# Edits to a minibinder against D,D-heptose 1,7-bisphosphate phosphatase

The target was D,D-heptose 1,7-bisphosphate phosphatase from Candidatus Kaiserbacteria.

Target sequence: MRARRITKKRKALFLDRDGVINRSAPKHEYVTRIEEFEFLPQTFDTLRRLKDAGYDFYVITNQAGVARGQATHDQMNTLHEYLATEFEREGLVLHGVYMCPHQDEDDCLCRKPKPGLLLQAMQEHELDPADVVFVGDRETDMQAAKAAGVRGILIPGEAGISVVLDKLLE

Starting binder sequence: MLDDLFFEYMRKVIRGELSPEEIERMLEELLEVARREGREKQARRIERALEEYRRLDGEDYKISFDEDGIMITRPRER

The two are predicted to dock like this:
């Protein structure tokens, strides 16, 4: 018996941030500071079960507050570093955060419903679209998933990912 | 339009569906469309990618892309 590396086929869970992992800010406001970032109930318990089922985790988020001058790149970097640290405290790995800082007027390639962030993540991590699922709380998330050729699952905003645990485990 | 063509090609890149000759044609087509549509930031990025692709001339390369367009780099850092 020679040491053949059995590379388990990993699944990838792409996650919107606001309304899926954390509580959304009020309308026309943005989550910009760590003290404002509130994880939704059962988030980490759910993610641990998904890790055990072979999922790797990526965040895909629009943050137009940057383009609108209500947040800075530094604030987002700090917040997303905090997010990765909290994953690690829970025994998880956050494999990537992909953020669009633009508003519609910026004519970018990355703002959902465009698939740019999803495609970028798949290219950088060598992910097969057939092994990717995107969970989001907005129709623009479903449109981005369709345009990227990956499965999309829509959840009610603020419901948290626990509501689709069984579907993701099938 | 540039966005639709860009995403169609990026899906093909992810799936490994393009030969080296087809990658050069992709970059040429994307550049032409970007210029015709006045997308100057994207056109500059695509032009640099095409130049690097041709400079490498069959050597190993990495295709990547971000919010501003496509990049061709060596697979090793530096």
């Amino acid at each position: 018996m020679r040491a053949r590396r059995i590379t388990k086929k990993r699944k990838a869970l792409f996650l919107d941030r606001d309304g899926v992992i954390n509580r959304s800010a009020p309308k026309h406001e943005y989550v910009t500071r760590i003290e404002e970032f509130e994880f939704l109930p059962q988030t980490f318990d759910t993610l641990r079960r998904l890790k055990d089922a072979g999922y790797d985790f990526y965040v895909i988020t629009n943050q137009a507050g940057v383009a609108r001058g209500q947040a800075t790149h530094d604030q987002m970097n700090t917040l997303h570093e905090y997010l990765a640290t909290e994953f690690e405290r829970e025994g998880l790995v956050l494999h990537g955060v992909y953020m669009c800082p633009h508003q519609d007027e910026d004519d970018c390639l990355c703002r959902k419903p465009k698939p740019g962030l999803l495609l970028q993540a798949m290219q950088e991590h060598e992910l097969d679209p057939a092994d990717v699922v995107f969970v989001g709380d907005r129709e623009t998330d479903m449109q981005a998933a369709k345009a990227a050729g990956v499965r999309g699952i829509l959840i009610p905003g603020e419901a948290g990912i626990s509501v689709v645990l069984d579907k993701l485990l099938e | 339009m540039l966005d639709d063509l860009f995403f169609e090609y990026m899906r093909k890149v992810i799936r490994g569906e393009l030969s080296p000759e087809e990658i050069e044609r992709m970059l040429e087509e994307l550049l032409e469309v970007a210029r015709r549509e006045g997308r100057e930031k994207q056109a500059r990025r695509i032009e640099r990618a095409l130049e690097e692709y041709r400079r490498l001339d069959g050597e190993d390369y990495k295709i990547s892309f971000d919010e501003d367009g496509i990049m061709i780099t060596r697979p090793r850092e530096r």

All structures and effects on binding were computed rather than measured.

Step 1. F7->Q was predicted to strongly disfavor complex formation relative to the starting binder, which remained the template. In the binder's first helix, F7 lay against target L109, K114, P115, G116 and L119, whereas glutamine retained only P115. New contacts elsewhere, including binder M10 with target L119, did not compensate. This largely nonpolar patch probably suited an aromatic ring better than a polar amide.

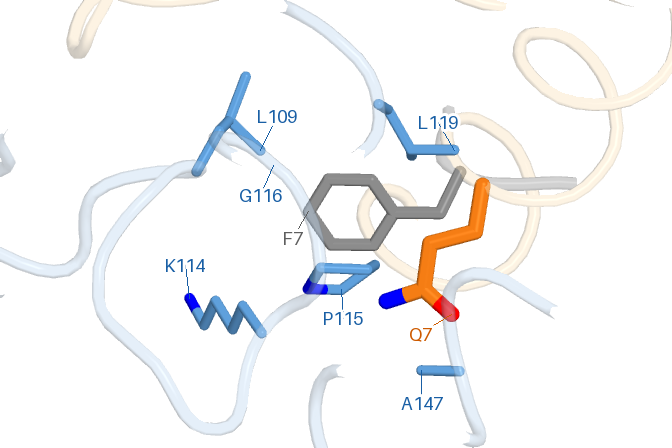
F7->Q, with the old side chain in gray, the new one in orange, and target L109, K114, P115, G116, L119 and A147 in blue. Each close-up shows one of several predicted models, with close polar atoms joined by dashes; the discussion ignores those that don't recur across predictions.

Step 2. Owing to D66->W, the modelled complex weakened greatly, and the edit was dropped. D66, in the binder's first strand, only grazed target L109 and Q120, and tryptophan merely brushed Q120. The losses lay elsewhere: binder F65 came away from target L119 and Q120, and binder I14 from target M122. The substitution may have disturbed how the strand presented F65.

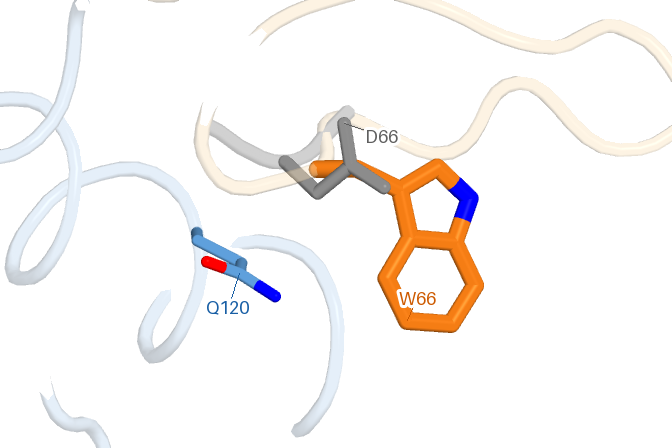
D66->W beside target Q120.

Step 3. When R11->E was made, predicted binding went down, so arginine was retained. From the first helix, R11 formed a hydrogen bond to the backbone of target A147, while glutamate only skimmed target L119, A147 and A148. A carboxylate cannot donate a hydrogen bond to a backbone carbonyl, which plausibly explained the decline.

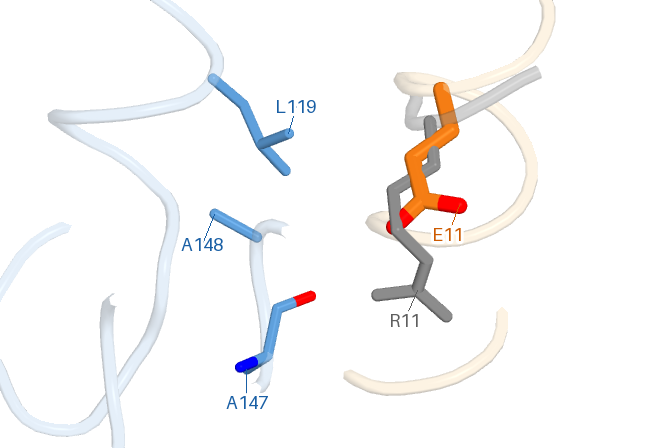
R11->E with target L119, A147 and A148.

Step 4. The E67->D variant was predicted to bind about as well as the template and was not adopted. Both acidic residues rested against target H102 and C110 from a binder loop, but aspartate lost the main-chain hydrogen bond with target L109. Either that bond contributed little or the shorter side chain offset its loss.

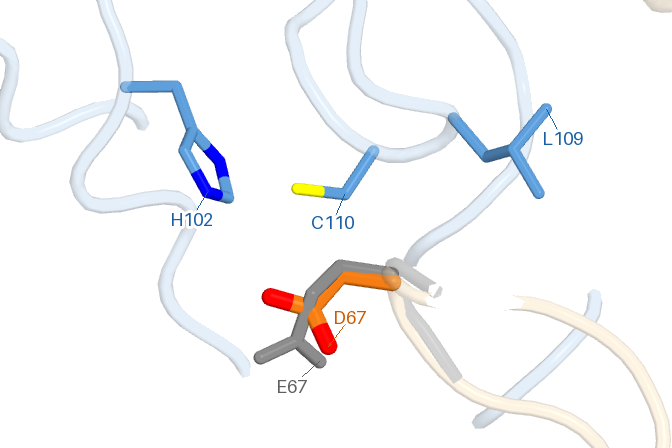
E67->D with target H102, L109 and C110.

Step 5. In the model, F7->Y/M10->S left the binder holding the target less tightly, and neither edit was kept. Tyrosine gained a hydrogen bond to the backbone of target L109 but lost contact with K114 and G116. Further along the same helix, S10 settled against target L119, which methionine had only grazed, while binder F65 lost L119. The new hydrogen bond apparently did not repay the lost packing, although neither edit could be blamed alone.

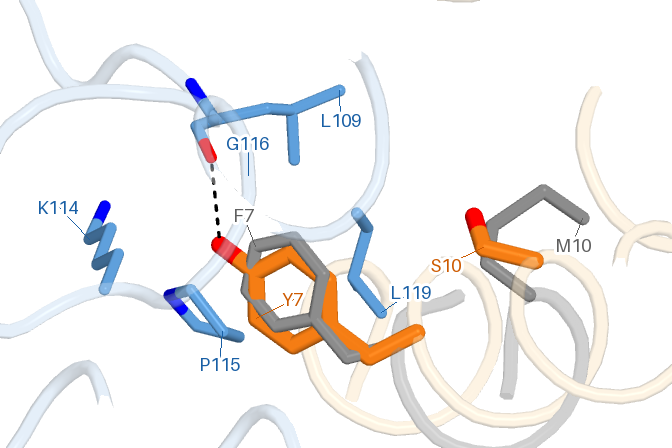
F7->Y/M10->S with target L109, K114, P115, G116 and L119.

Step 6. With F65->A/D66->S, computed affinity fell far below that of the template, which was retained. The F65 ring had covered target L119, Q120 and Q123, whereas alanine reached only G116. Serine, like aspartate, had marginal contact with the target, and neighboring binder residues rearranged their contacts. Loss of the ring was a plausible cause, but step 2 had shown that position 66 was also sensitive.

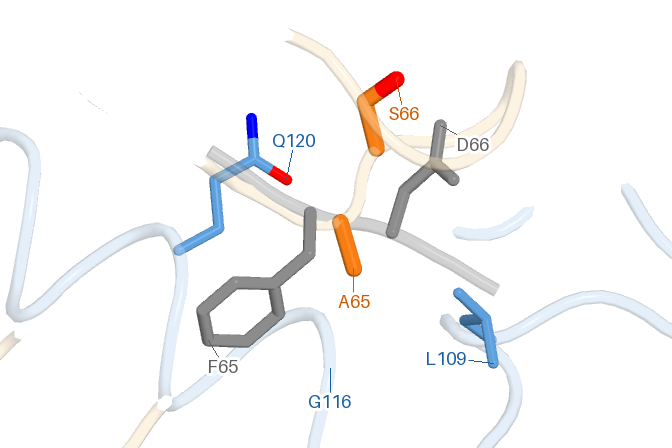
F65->A/D66->S, with the old binder overlaid on the new pose, near target L109, G116 and Q120.

Step 7. E67->A was predicted to favor complex formation, and this variant became the template. Alanine preserved the main-chain hydrogen bond with target L109 and the contact with C110, giving up only H102. No new contact explained the gain. Removing a carboxylate may have lowered the cost of shedding water at this site, consistent with aspartate having offered no benefit.

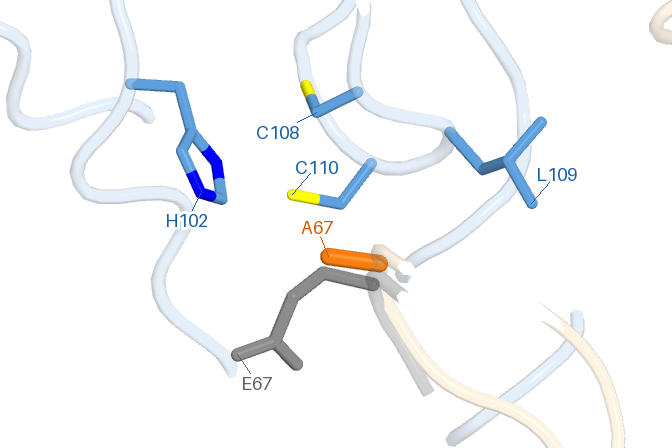
E67->A with target H102, C108, L109 and C110.

Step 8. Owing to A67->L, the predicted complex weakened, so alanine stayed. Leucine pressed against target L109, C110 and G116 but lost the main-chain bond with L109. Hydrogen bonds from binder Q42 to target D107 and from binder I63 to target Q123 also disappeared. The bulky, branched side chain probably nudged the binder out of position.

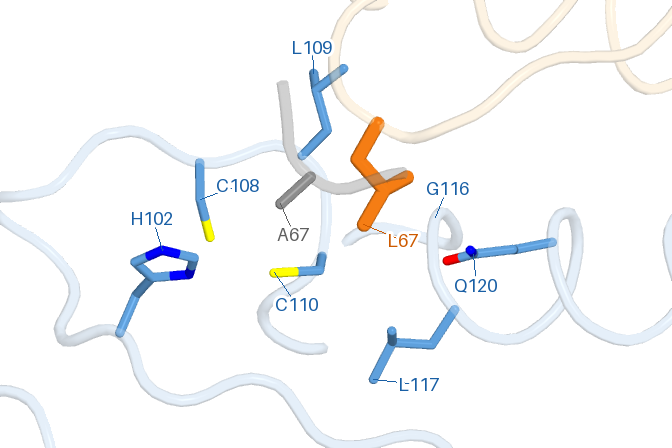
A67->L amid target residues including H102, L109, C110 and G116.

Step 9. When F7->Y/F65->N was introduced, computed binding went down, and the pair was discarded. Y7 again bonded to the backbone of target L109 and lost K114. N65 formed hydrogen bonds with target Q120 but gave up the ring's packing on L119 and Q123, while binder K62 gained a bond to the backbone of target E124. The added polar contacts seemed an inadequate substitute for the phenylalanines' packing, though the edits were not separated.

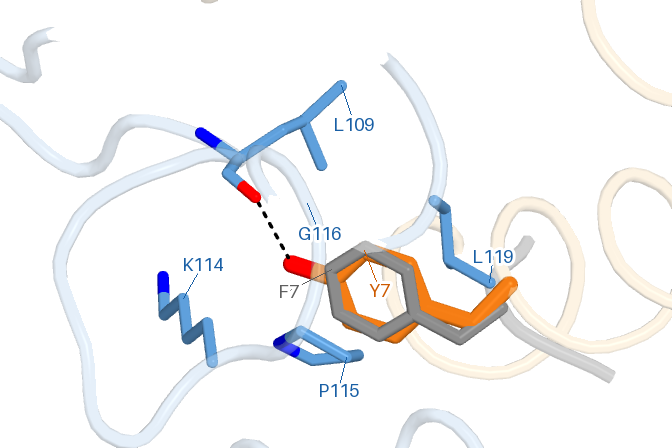
F7->Y with target L109, K114, P115, G116 and L119.

Step 10. The A67->S variant was expected to bind about equally well, and the template was unchanged. Serine reproduced alanine's main-chain bond with target L109 and its contact with C110. Small size and lack of charge therefore appeared to matter more here than hydrophobicity.

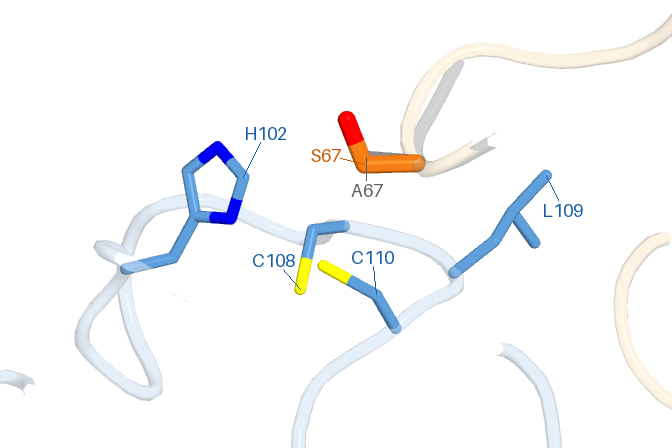
A67->S with target H102, C108, L109 and C110.

Step 11. By prediction, I63->K left the binder attached far less tightly, and it was rejected. This strand position kept its backbone hydrogen bond to target Q123, but binder I14 lost target P129 and binder F65 lost target L119. Isoleucine may have supported these hydrophobic residues in a way that a flexible, charged lysine could not.

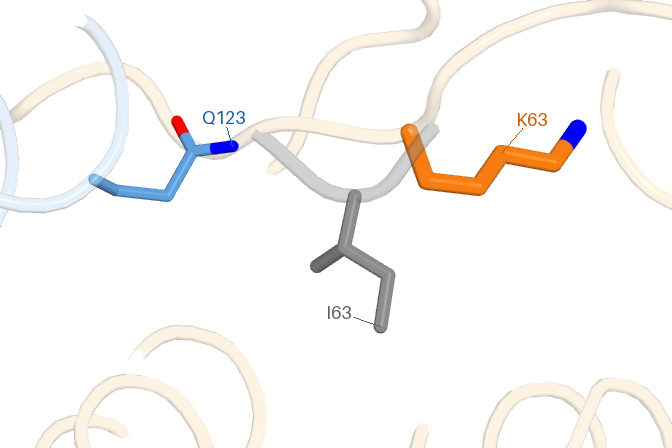
I63->K beside target Q123.

Step 12. With I14->T, modelled affinity dropped sharply relative to the template, so isoleucine was kept. From the first helix, I14 nestled among target L119, M122, Q123 and P129, of which threonine held only M122. A smaller side chain bearing a hydroxyl probably matched this mostly hydrophobic surface poorly.

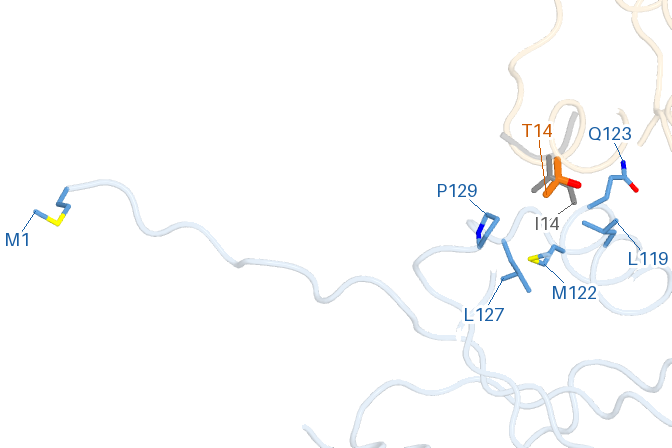
I14->T with target residues including L119, M122, Q123 and P129.

Step 13. V13->I/D68->W was predicted to strongly favor complex formation, and both edits joined E67->A in the template. In the binder loop, D68 had scarcely reached target L109, whereas tryptophan lay against H102, D106 and C108. Helix position 13 only brushed target Q123, before and after. Binder D3 and M10 also gained packing on target L109 and L119, respectively. The contacts suggested that the broad indole ring usefully extended the interface, but neither edit was tested alone.

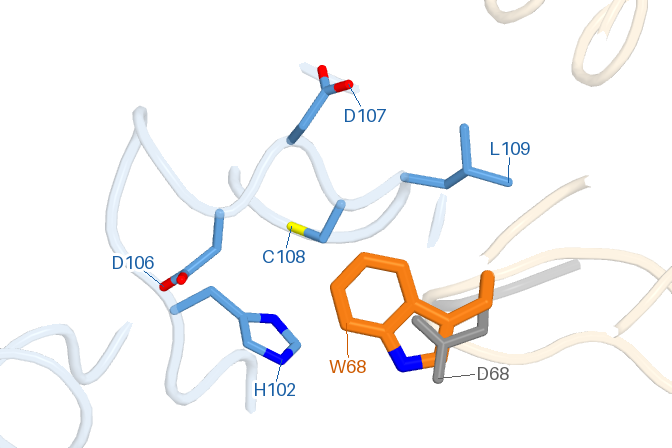
D68->W with target H102, D106, D107, C108 and L109.

Step 14. After I14->V/I63->V, the modelled complex stayed about as strong as before, and the edits were not carried forward. V14 still reached target L119, M122, Q123 and P129, and V63 kept the backbone bond to Q123, although binder F7 lost target L119. Valine resembles threonine in size, so polarity was the likelier problem in step 12.

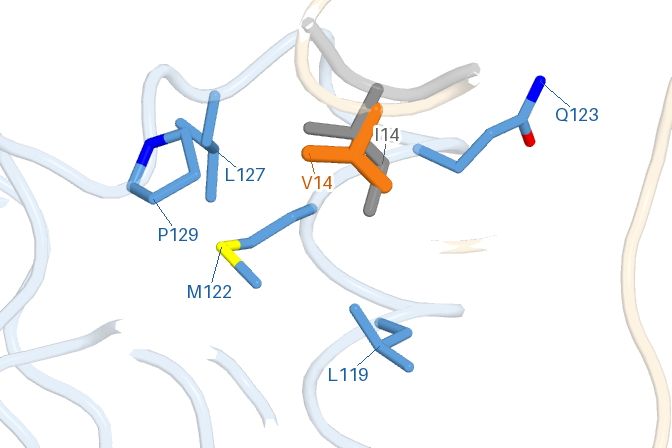
I14->V with target L119, M122, Q123, L127 and P129.

Step 15. When I63->P/W68->D was made, predicted binding fell steeply, and the template stood. Aspartate made no lasting contact with the target, forfeiting tryptophan's hold on H102, D106 and C108. P63 retained the backbone bond to target Q123, but binder F65 and Q42 lost their hydrogen bonds to target Q120 and D107, respectively. Both removing the indole and placing proline in a strand could have contributed.

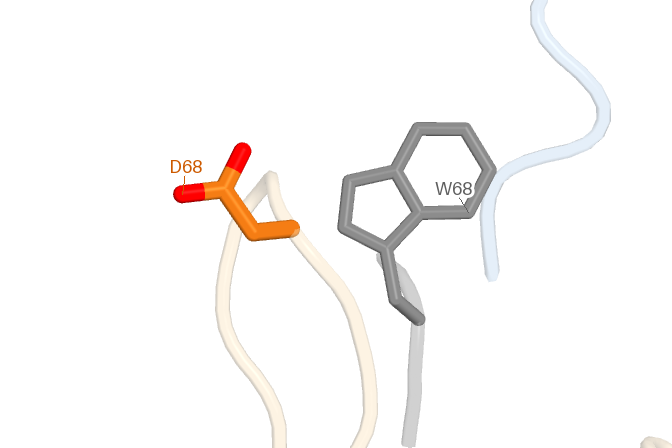
W68->D, with the old binder overlaid on the new pose and no target residue near enough to draw.

Step 16. The D66->V variant was predicted to bind far worse and was set aside. Valine lost even aspartate's glancing contacts with target L109 and Q120, and the backbone hydrogen bond of binder F65 moved from target Q120 to Q123. As in step 2, direct contacts at position 66 did not explain so large an effect. Aspartate may have helped set the local backbone geometry.

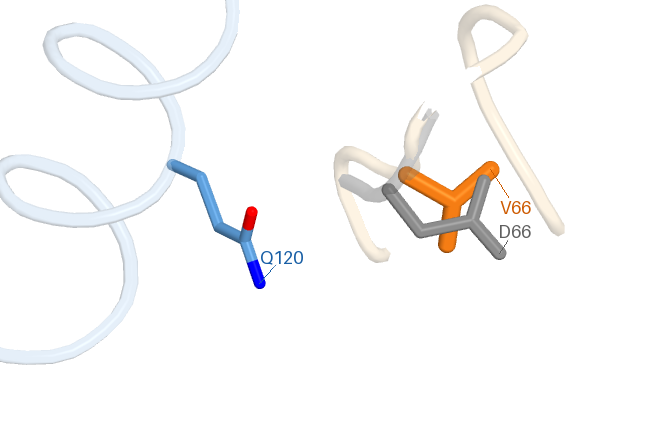
D66->V beside target Q120.

The best design carried V13->I/E67->A/D68->W. Its interface was modelled with confidence, and it was predicted to bind far better than the starting binder.

Final binder sequence: MLDDLFFEYMRKIIRGELSPEEIERMLEELLEVARREGREKQARRIERALEEYRRLDGEDYKISFDAWGIMITRPRER

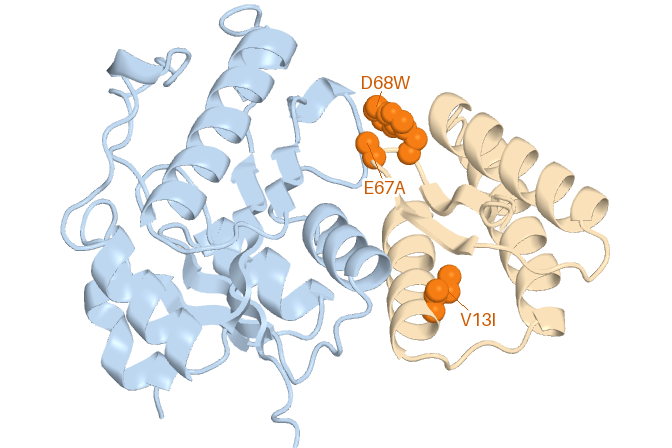
The final complex, with the target in pale blue, the binder in pale orange, and the side chains changed by V13->I/E67->A/D68->W as orange spheres.

Overall, the predictions favored nonpolar coverage of the target surface around L109, P115, L119 and M122. On the binder, this meant phenylalanine at 7, probably also at 65, and isoleucine or valine at 14, with R11 donating a hydrogen bond to the backbone of target A147. In the binder loop they favored a small, uncharged residue at 67 against target C110, and tryptophan at 68, introduced together with I13, against target H102, D106 and C108. The binder strand fared best with a branched hydrophobic residue at 63 and aspartate at 66, although those side chains had little direct contact with the target. The predictions disfavored polar replacements at binder positions 7 and 14, glutamate at 11, lysine at 63, hydrophobic residues at 66, and bulk or negative charge at 67.